# A nanobody against a Streptomyces family I36 peptidase inhibitor

Target, a peptidase inhibitor family I36 protein from Streptomyces: MKDKMIISKRAVQTAVAVACAVFGLAGPASASTAGANACTSGNSCASISGLTGHAAANNNGADCAYKNLCLYTGTNYTGTRYDLYSCKTYYLLKWYGNGSYVNNETANAVANYYDENGGYLHSDVPGMKSGQMDYSPVWSVRNC

Starting nanobody, numbered sequentially along the chain: EVQLVESGGGLVQAGGSLRLSCVASGINISNNLIAWYRQPPGNERDWVATIQRGRIFIADSVKGRFTVSRDNAKNTLYLQMNSLEPEDTATYYCWDAQRDIWGQGTLVTVSS

Predicted starting complex, target first:
């Protein structure tokens, strides 16, 4: 059921253990992998449906290419970068904590963020960026 | 009809101040996302500031020098620009994201 795949964010609040020491160092491709790390808080298992994540270059978001909205699983443009290029709705999976973003979209684009019920949360526009954004209420984003 | 009209631009010495106005008609600035952009001569538009539902966001390059305020009775957004530098020379625009409407722009020239 499509609803159950999208709703998986809800089920994970039971164990508040730990994963603080695990990090960033090991590598880019493992950012969305749940292996030995707890996927109950933070963004270590975060992904965006249909997208491949890329290791952030740790250059203050300069790695976000033109025409993209870039969402980062780590604060200050670190962790795994997801590049949202197409005008459509993207679904965030297991984003439970603070990350960051760069909006490097073309002029007149707007990124709109929604909660689990489709309720509007906030927007950003081309040229905006933030080193800290709370993704825990965010279920989807539409960048058009 | 929806309109945005900028004013308050002009020539100013480096270190000086200007206040720009964006007067809106046909929209309520407290309900819409309104952004300030600037276009330096021969360059692309750069984001300066955004107001959305009372929240204000300011670009790092101008943080601490520029501030934003509004007057709901006049449906007007202000950009207060202090400690101006030659690099702030640009045409300044306001933009309503929901209706995709730009003002005509107001030129700011900062001389050294």
């Amino acid at each position: 059921m499509k609803d159950k795949m999208i709703i998986s964010k809800r089920a994970v609040q039971t164990a508040v253990a730990v994963a603080c020491a695990v990090f960033g160092l090991a590598g880019p491709a493992s950012a969305s992998t749940a292996g030995a790390n707890a996927c109950t808080s933070g963004n270590s298992c975060a992904s965006i449906s249909g997208l491949t994540g890329h290791a952030a270059a740790n250059n203050n978001g300069a790695d976000c290419a033109y025409k993209n909205l870039c969402l980062y699983t780590g604060t200050n443009y670190t962790g795994t970068r997801y590049d949202l290029y197409s005008c459509k709705t993207y679904y965030l999976l297991k984003w439970y904590g603070n990350g960051s973003y760069v909006n490097n979209e073309t002029a007149n684009a707007v990124a709109n963020y929604y909660d689990e019920n489709g309720g509007y949360l906030h927007s950003d526009v081309p040229g905006m960026k933030s080193g800290q954004m709370d993704y825990s209420p965010v279920w989807s984003v539409r960048n058009c | 009809e929806v309109q945005l009209v900028e004013s308050g631009g002009g020539l100013v010495q480096a270190g000086g101040s200007l206040r720009l106005s964006c007067v809106a008609s046909g929209i309520n600035i407290s309900n819409n996302l309104i952004a300030w952009y600037r276009q330096p001569p021969g360059n692309e538009r750069d984001w300066v500031a955004t107001i959305q539902r009372g929240r204000i966001f300011i670009a790092d390059s101008v943080k601490g020098r520029f501030t934003v305020s509004r007057d709901n009775a006049k449906n007007t957004l202000y950009l207060q620009m202090n400690s101006l530098e030659p690099e702030d020379t640009a045409t300044y625009y306001c933009w309503d994201a929901q209706r995709d409407i730009w003002g005509q722009g107001t030129l700011v020239t900062v001389s050294s």

All structures and binding outcomes here come from prediction, and none has been measured.

## CDR2 around target M128 and Y120

It seems that F57L, placed in the starting design, is very unfavorable to predicted binding. The binder's F57, in CDR2, lies against target M128, and with leucine the complex has no reliable pose. Methionine packs well on aromatic faces, which a branched aliphatic side chain probably cannot imitate.

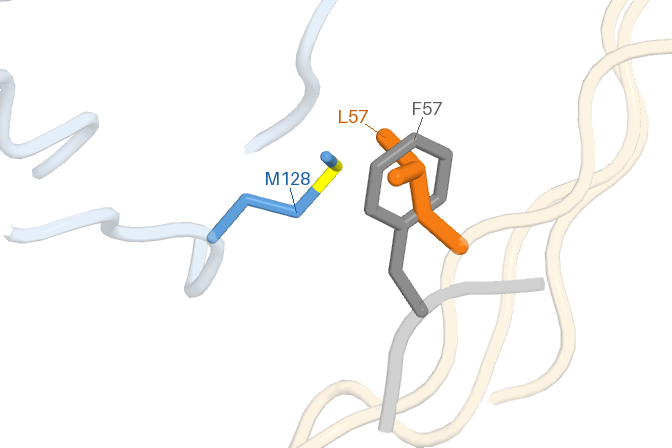
F57L beside target M128, with the old side chain gray, the new one orange and target residues blue. Dashes in these pictures mark polar contacts in a single prediction; the discussion ignores those that don't recur across predictions.

There is reason to expect that T50D makes binding much weaker. T50, also in CDR2, rests on the same methionine, and the aspartate variant cannot be placed with confidence. A carboxylate would likely lose water here and gain no partner.

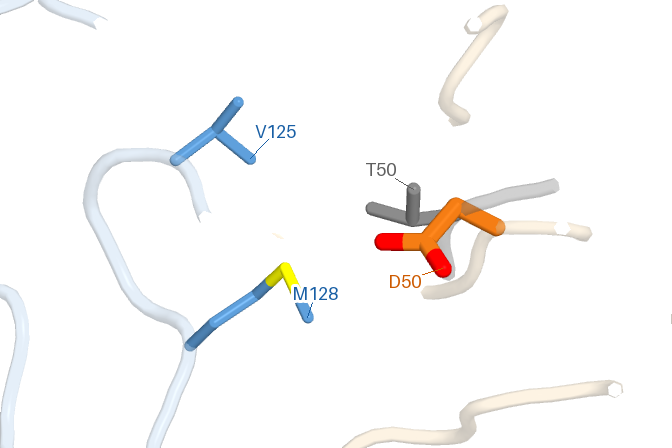
T50D laid onto the earlier design's pose, with target V125 and M128.

Computed against the running best, R53N, F57W and A97L together are strongly negative for binding. Beforehand, R53 in CDR2 grazes target Y120, F57 covers M128, and A97 in CDR3 brushes V110. Afterwards the pose is uncertain, and no single substitution can be blamed.

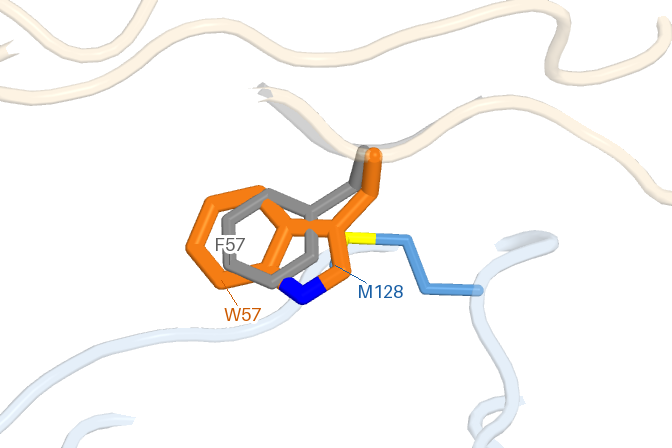
F57W laid onto the earlier design's pose, with target M128.

T50P appears highly unfavorable to predicted binding. No dependable pose remains to replace the threonine's packing on target M128. Proline is uncharged, but it removes a backbone NH and may distort the strand.

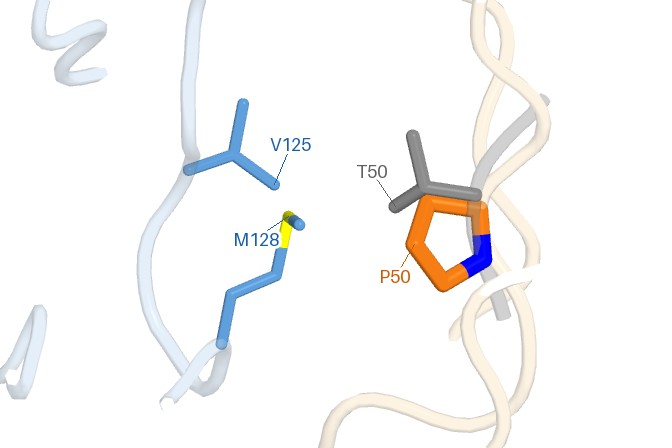
T50P laid onto the earlier design's pose, with target V125 and M128.

We can expect R53E to make binding neither stronger nor weaker. Glutamate only skims target Y120, as arginine does, so charge seems to matter little at this edge.

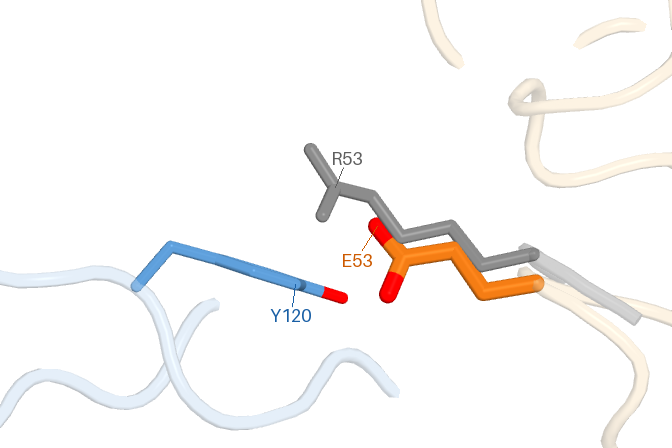
R53E beside target Y120.

The computed outcome of F57A is negative for binding. The ring that meets target M128 is gone, and the pose again becomes unreliable. The contacts do not explain why alanine costs less than leucine.

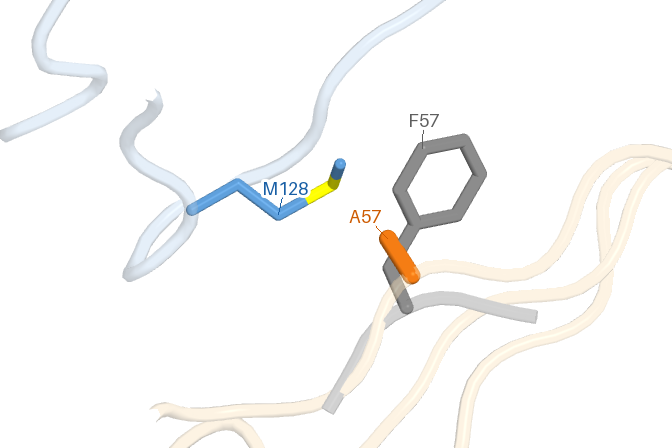
F57A beside target M128.

## CDR1, CDR2 and CDR3 along target N108 to S123

It seems that L33V is favorable to predicted binding, and it becomes the running best. In CDR1, L33 packs against target S123 and V125, whereas valine keeps only S123. Losing a contact does not explain a gain, though the shorter side chain may let its neighbors settle better.

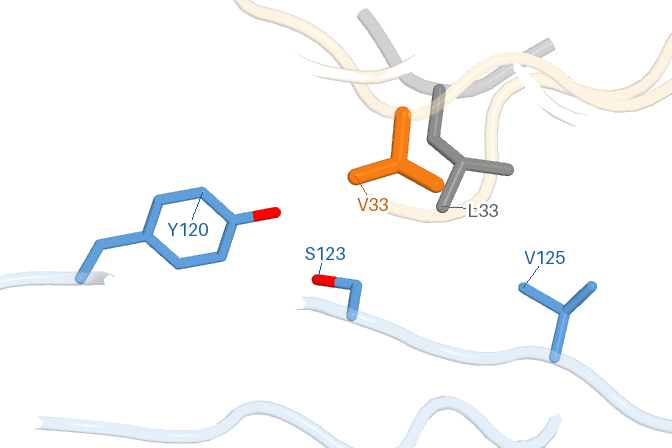
L33V with target Y120, S123 and V125.

N28T, I34M and R55Q together are expected to leave binding about where it is, and they are not kept. The two CDR1 positions make no lasting target contact before or after. In CDR2, glutamine gives up R55's hydrogen bond to the backbone of target L121, which suggests that bond is dispensable.

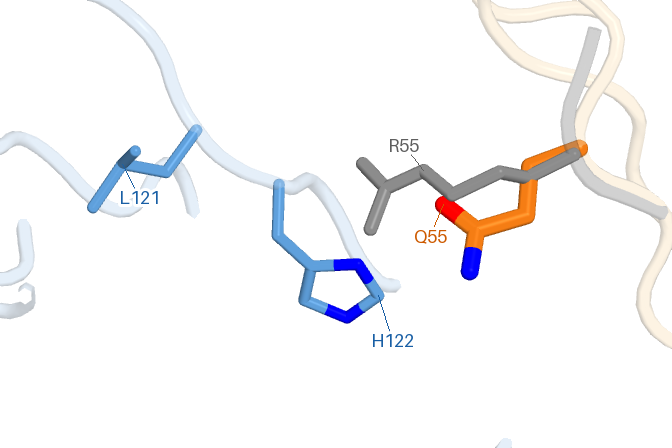
R55Q with target L121 and H122.

Computed against the running best, D100N is positive for binding and is carried forward. The CDR3 aspartate both packs on target N108 and hydrogen-bonds to it, while asparagine retains just the packing. A neutral amide may be cheaper to shield from water, although the contacts alone show no advantage.

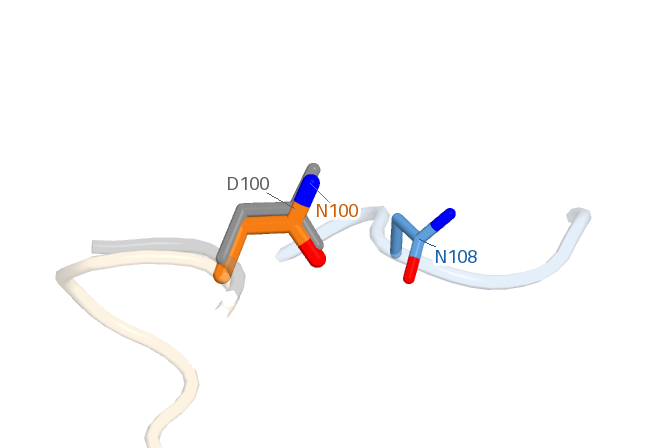
D100N beside target N108.

## CDR2 across target Y120 to M128

Q52D looks unfavorable to predicted binding. Q52, in CDR2, hydrogen-bonds to target Y120, H122 and the S123 backbone, and also packs on S123. Aspartate makes only glancing contact with H122 and S123, and the binder's F57 loses its packing on H122. In these surroundings, the shorter side chain apparently fails to reach its partners.

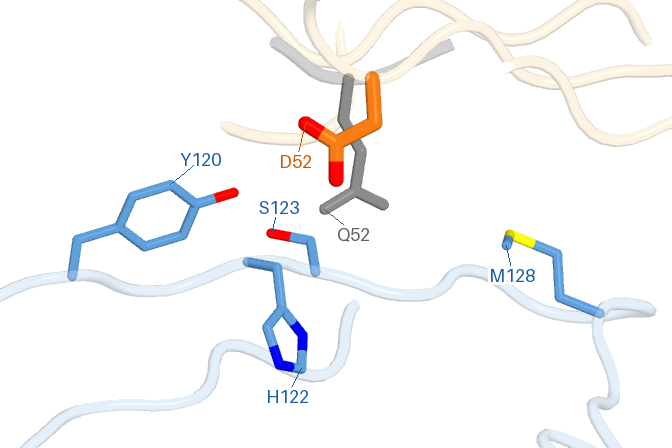
Q52D with target Y120, H122, S123 and M128.

There is reason to expect that T50D, now alongside V33 and N100, makes binding far weaker. Once more, threonine's contact with target M128 gives way to an unresolved pose. The gains elsewhere evidently do not offset a charge beside this methionine.

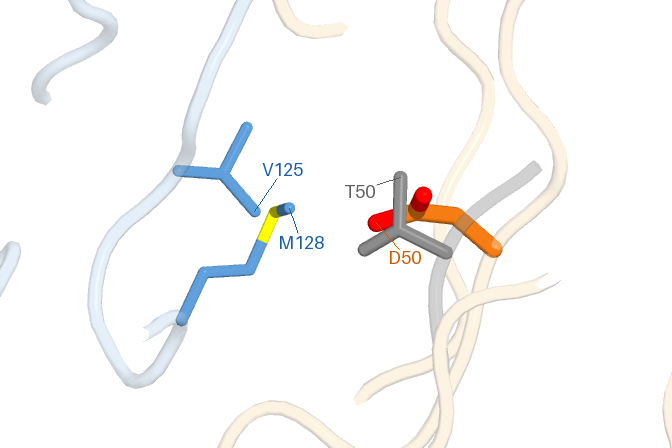
T50D with target V125 and M128.

The computed outcome of Q52D, I56T and F57Y, all in CDR2, is positive for binding, and the trio enters the running best. D52 now packs on target Y120 and hydrogen-bonds to it and to the S123 backbone, though glutamine's bond to H122 and packing on S123 are gone. Y57 preserves the ring's packing on H122 and M128 and adds its own hydrogen bond to H122. Position 56 stays clear of the target.

Since Q52D is a predicted loss on its own, its neighbors seem to change what it can do. Tyrosine taking over the H122 bond is a plausible reason, but neither Y57 nor T56 is tested alone.

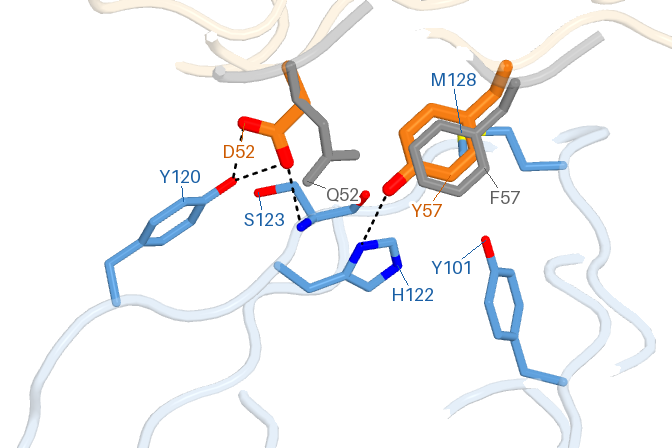
Q52D and F57Y with target Y101, Y120, H122, S123 and M128.

## CDR3 at target N108 and V125

It seems that W95Q is very unfavorable to predicted binding. W95, in CDR3, packs against target N108 and V125, whereas glutamine merely brushes V110 and V125.

The effects spread across the interface. The binder's framework residues Y37 and W47 pick up packing on V125, but Y37 loses its hydrogen bond to the P126 backbone. D52 trades its bonds to Y120 and S123 for one to H122. I read this as the broad indole holding the whole binder in register.

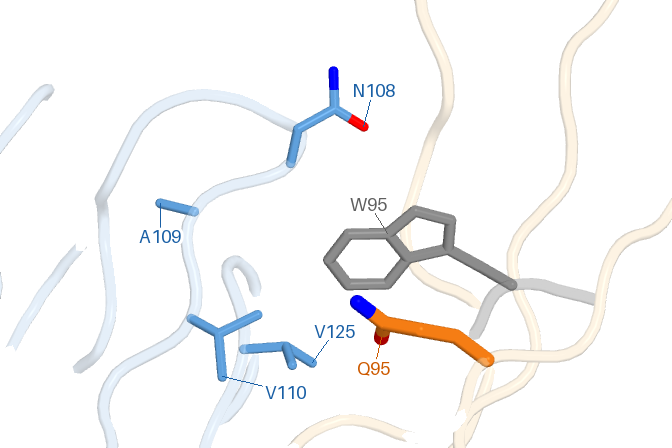
W95Q with target N108, A109, V110 and V125.

## CDR2 at target M128, L121 and Y120

We can expect T50Y to make binding much weaker. Where threonine sits against target M128, tyrosine yields no trustworthy pose, probably for lack of room. With aspartate and proline also faring badly, the site seems to need a small, uncharged residue that leaves the backbone undisturbed.

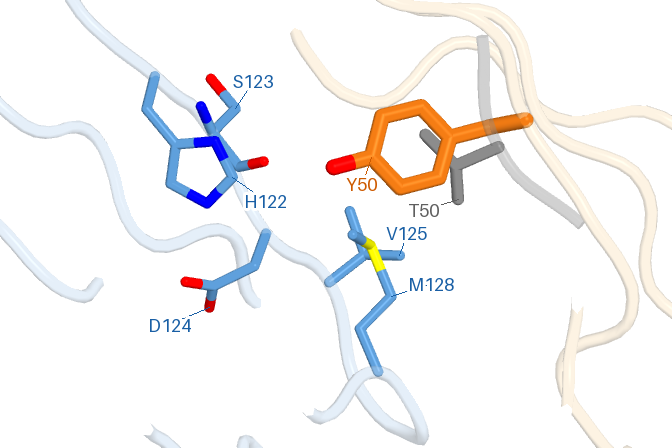
T50Y laid onto the earlier design's pose, with target H122, S123, D124, V125 and M128.

Computed against the running best, R55N is flat for binding, so arginine stays. Asparagine drops the hydrogen bond to the backbone of target L121 and forms nothing steady in its place. This single substitution supports the idea that the bond contributes little.

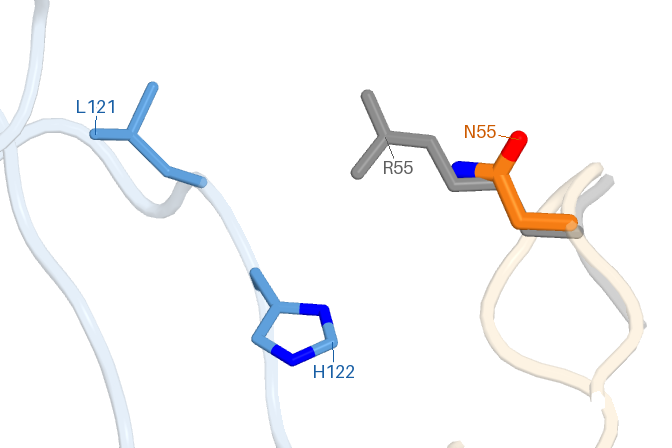
R55N with target L121 and H122.

The reversion D52Q appears unfavorable to predicted binding. Glutamine keeps the hydrogen bonds to target Y120 and the S123 backbone, but packs on S123 instead of Y120, and the binder's A97 loses its packing on V110. The preference at position 52 has therefore reversed: glutamine is favored with I56 and F57, aspartate with T56 and Y57.

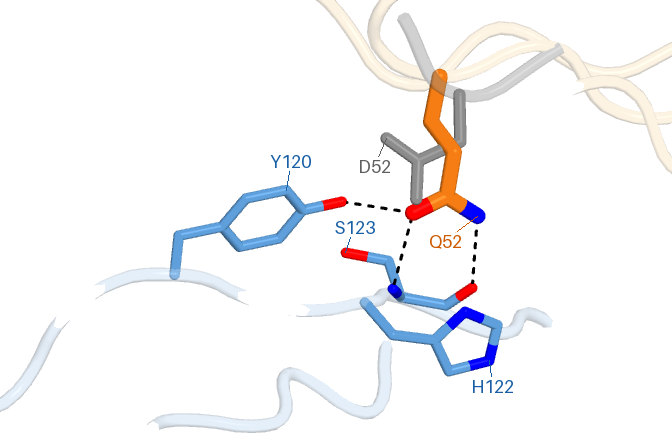
D52Q with target Y120, H122 and S123.

There is reason to expect that D52Q, R55Q and Y57F together make binding weaker. Q52 again shifts its packing from target Y120 to S123, and A97 comes away from V110. Q55 lacks the bond to L121, while F57 still packs on H122 and M128 but has no hydroxyl to bond with H122. D52Q is already a predicted loss by itself, so this variant cannot tell us what that hydroxyl is worth.

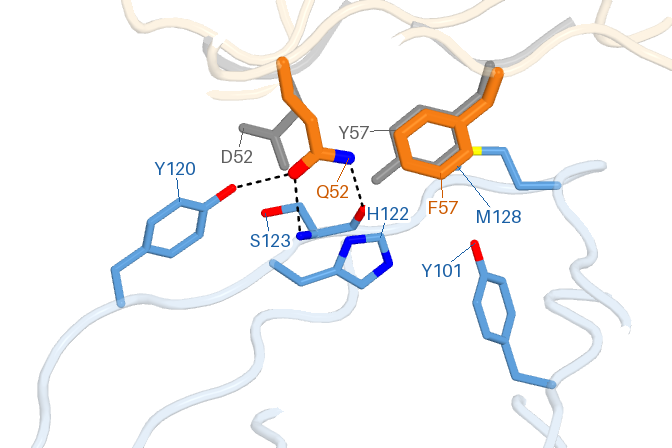
D52Q and Y57F with target Y101, Y120, H122, S123 and M128.

## CDR3 near target S123

The computed outcome of Q98N is positive for binding, and it is kept. Q98, in CDR3, only grazes target S123, and asparagine has no persistent target contact. D52 also loses its bond to the S123 backbone, and A97 its packing on V110. These contacts do not account for the improvement.

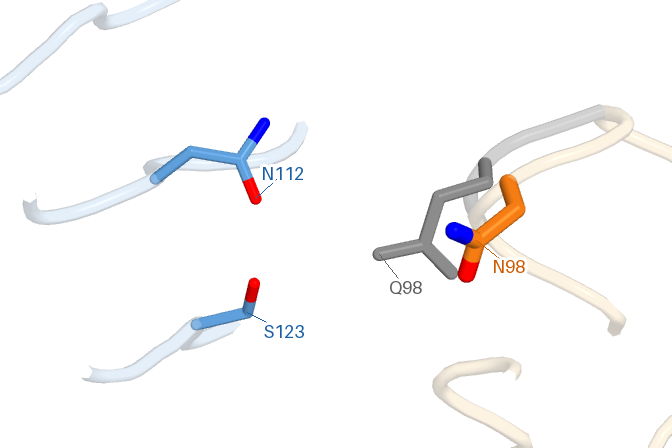
Q98N with target N112 and S123.

## The whole interface

That last variant is the best overall, carrying L33V, Q52D, I56T, F57Y, Q98N and D100N. Its interface is modelled with confidence, and its predicted binding is far better than the starting design's.

Final nanobody: EVQLVESGGGLVQAGGSLRLSCVASGINISNNVIAWYRQPPGNERDWVATIDRGRTYIADSVKGRFTVSRDNAKNTLYLQMNSLEPEDTATYYCWDANRNIWGQGTLVTVSS

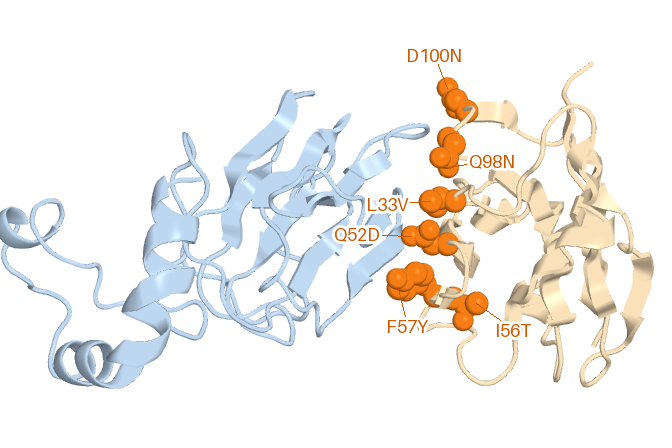
The final complex, with the target pale blue, the binder pale orange and side chains that differ from the start as orange spheres.

The predictions favor a binder that surrounds target M128 with a small threonine at position 50 and a phenylalanine or tyrosine ring at 57, and that lays W95 across target N108, V110 and V125. The framework joins in, with W47 on target G127 and M128, Y37 bonded to the P126 backbone and W102 bonded to N108, though none of these three is varied.

Around that core, the predictions prefer compact side chains at the binder's positions 33 and 98, valine and asparagine respectively, and a neutral asparagine at 100 against target N108. Position 52 needs a hydrogen-bonding partner for target Y120, chosen together with its neighbors, and the favored set is D52, T56 and Y57. Positions 53 and 55 tolerate the single polar substitutions tried.

The changes to avoid are aspartate, proline or a bulky ring at 50, an aliphatic side chain at 57, and glutamine in place of W95. An extra hydrogen bond is not in itself a reason to keep a residue, since several are lost here while predicted binding holds or improves.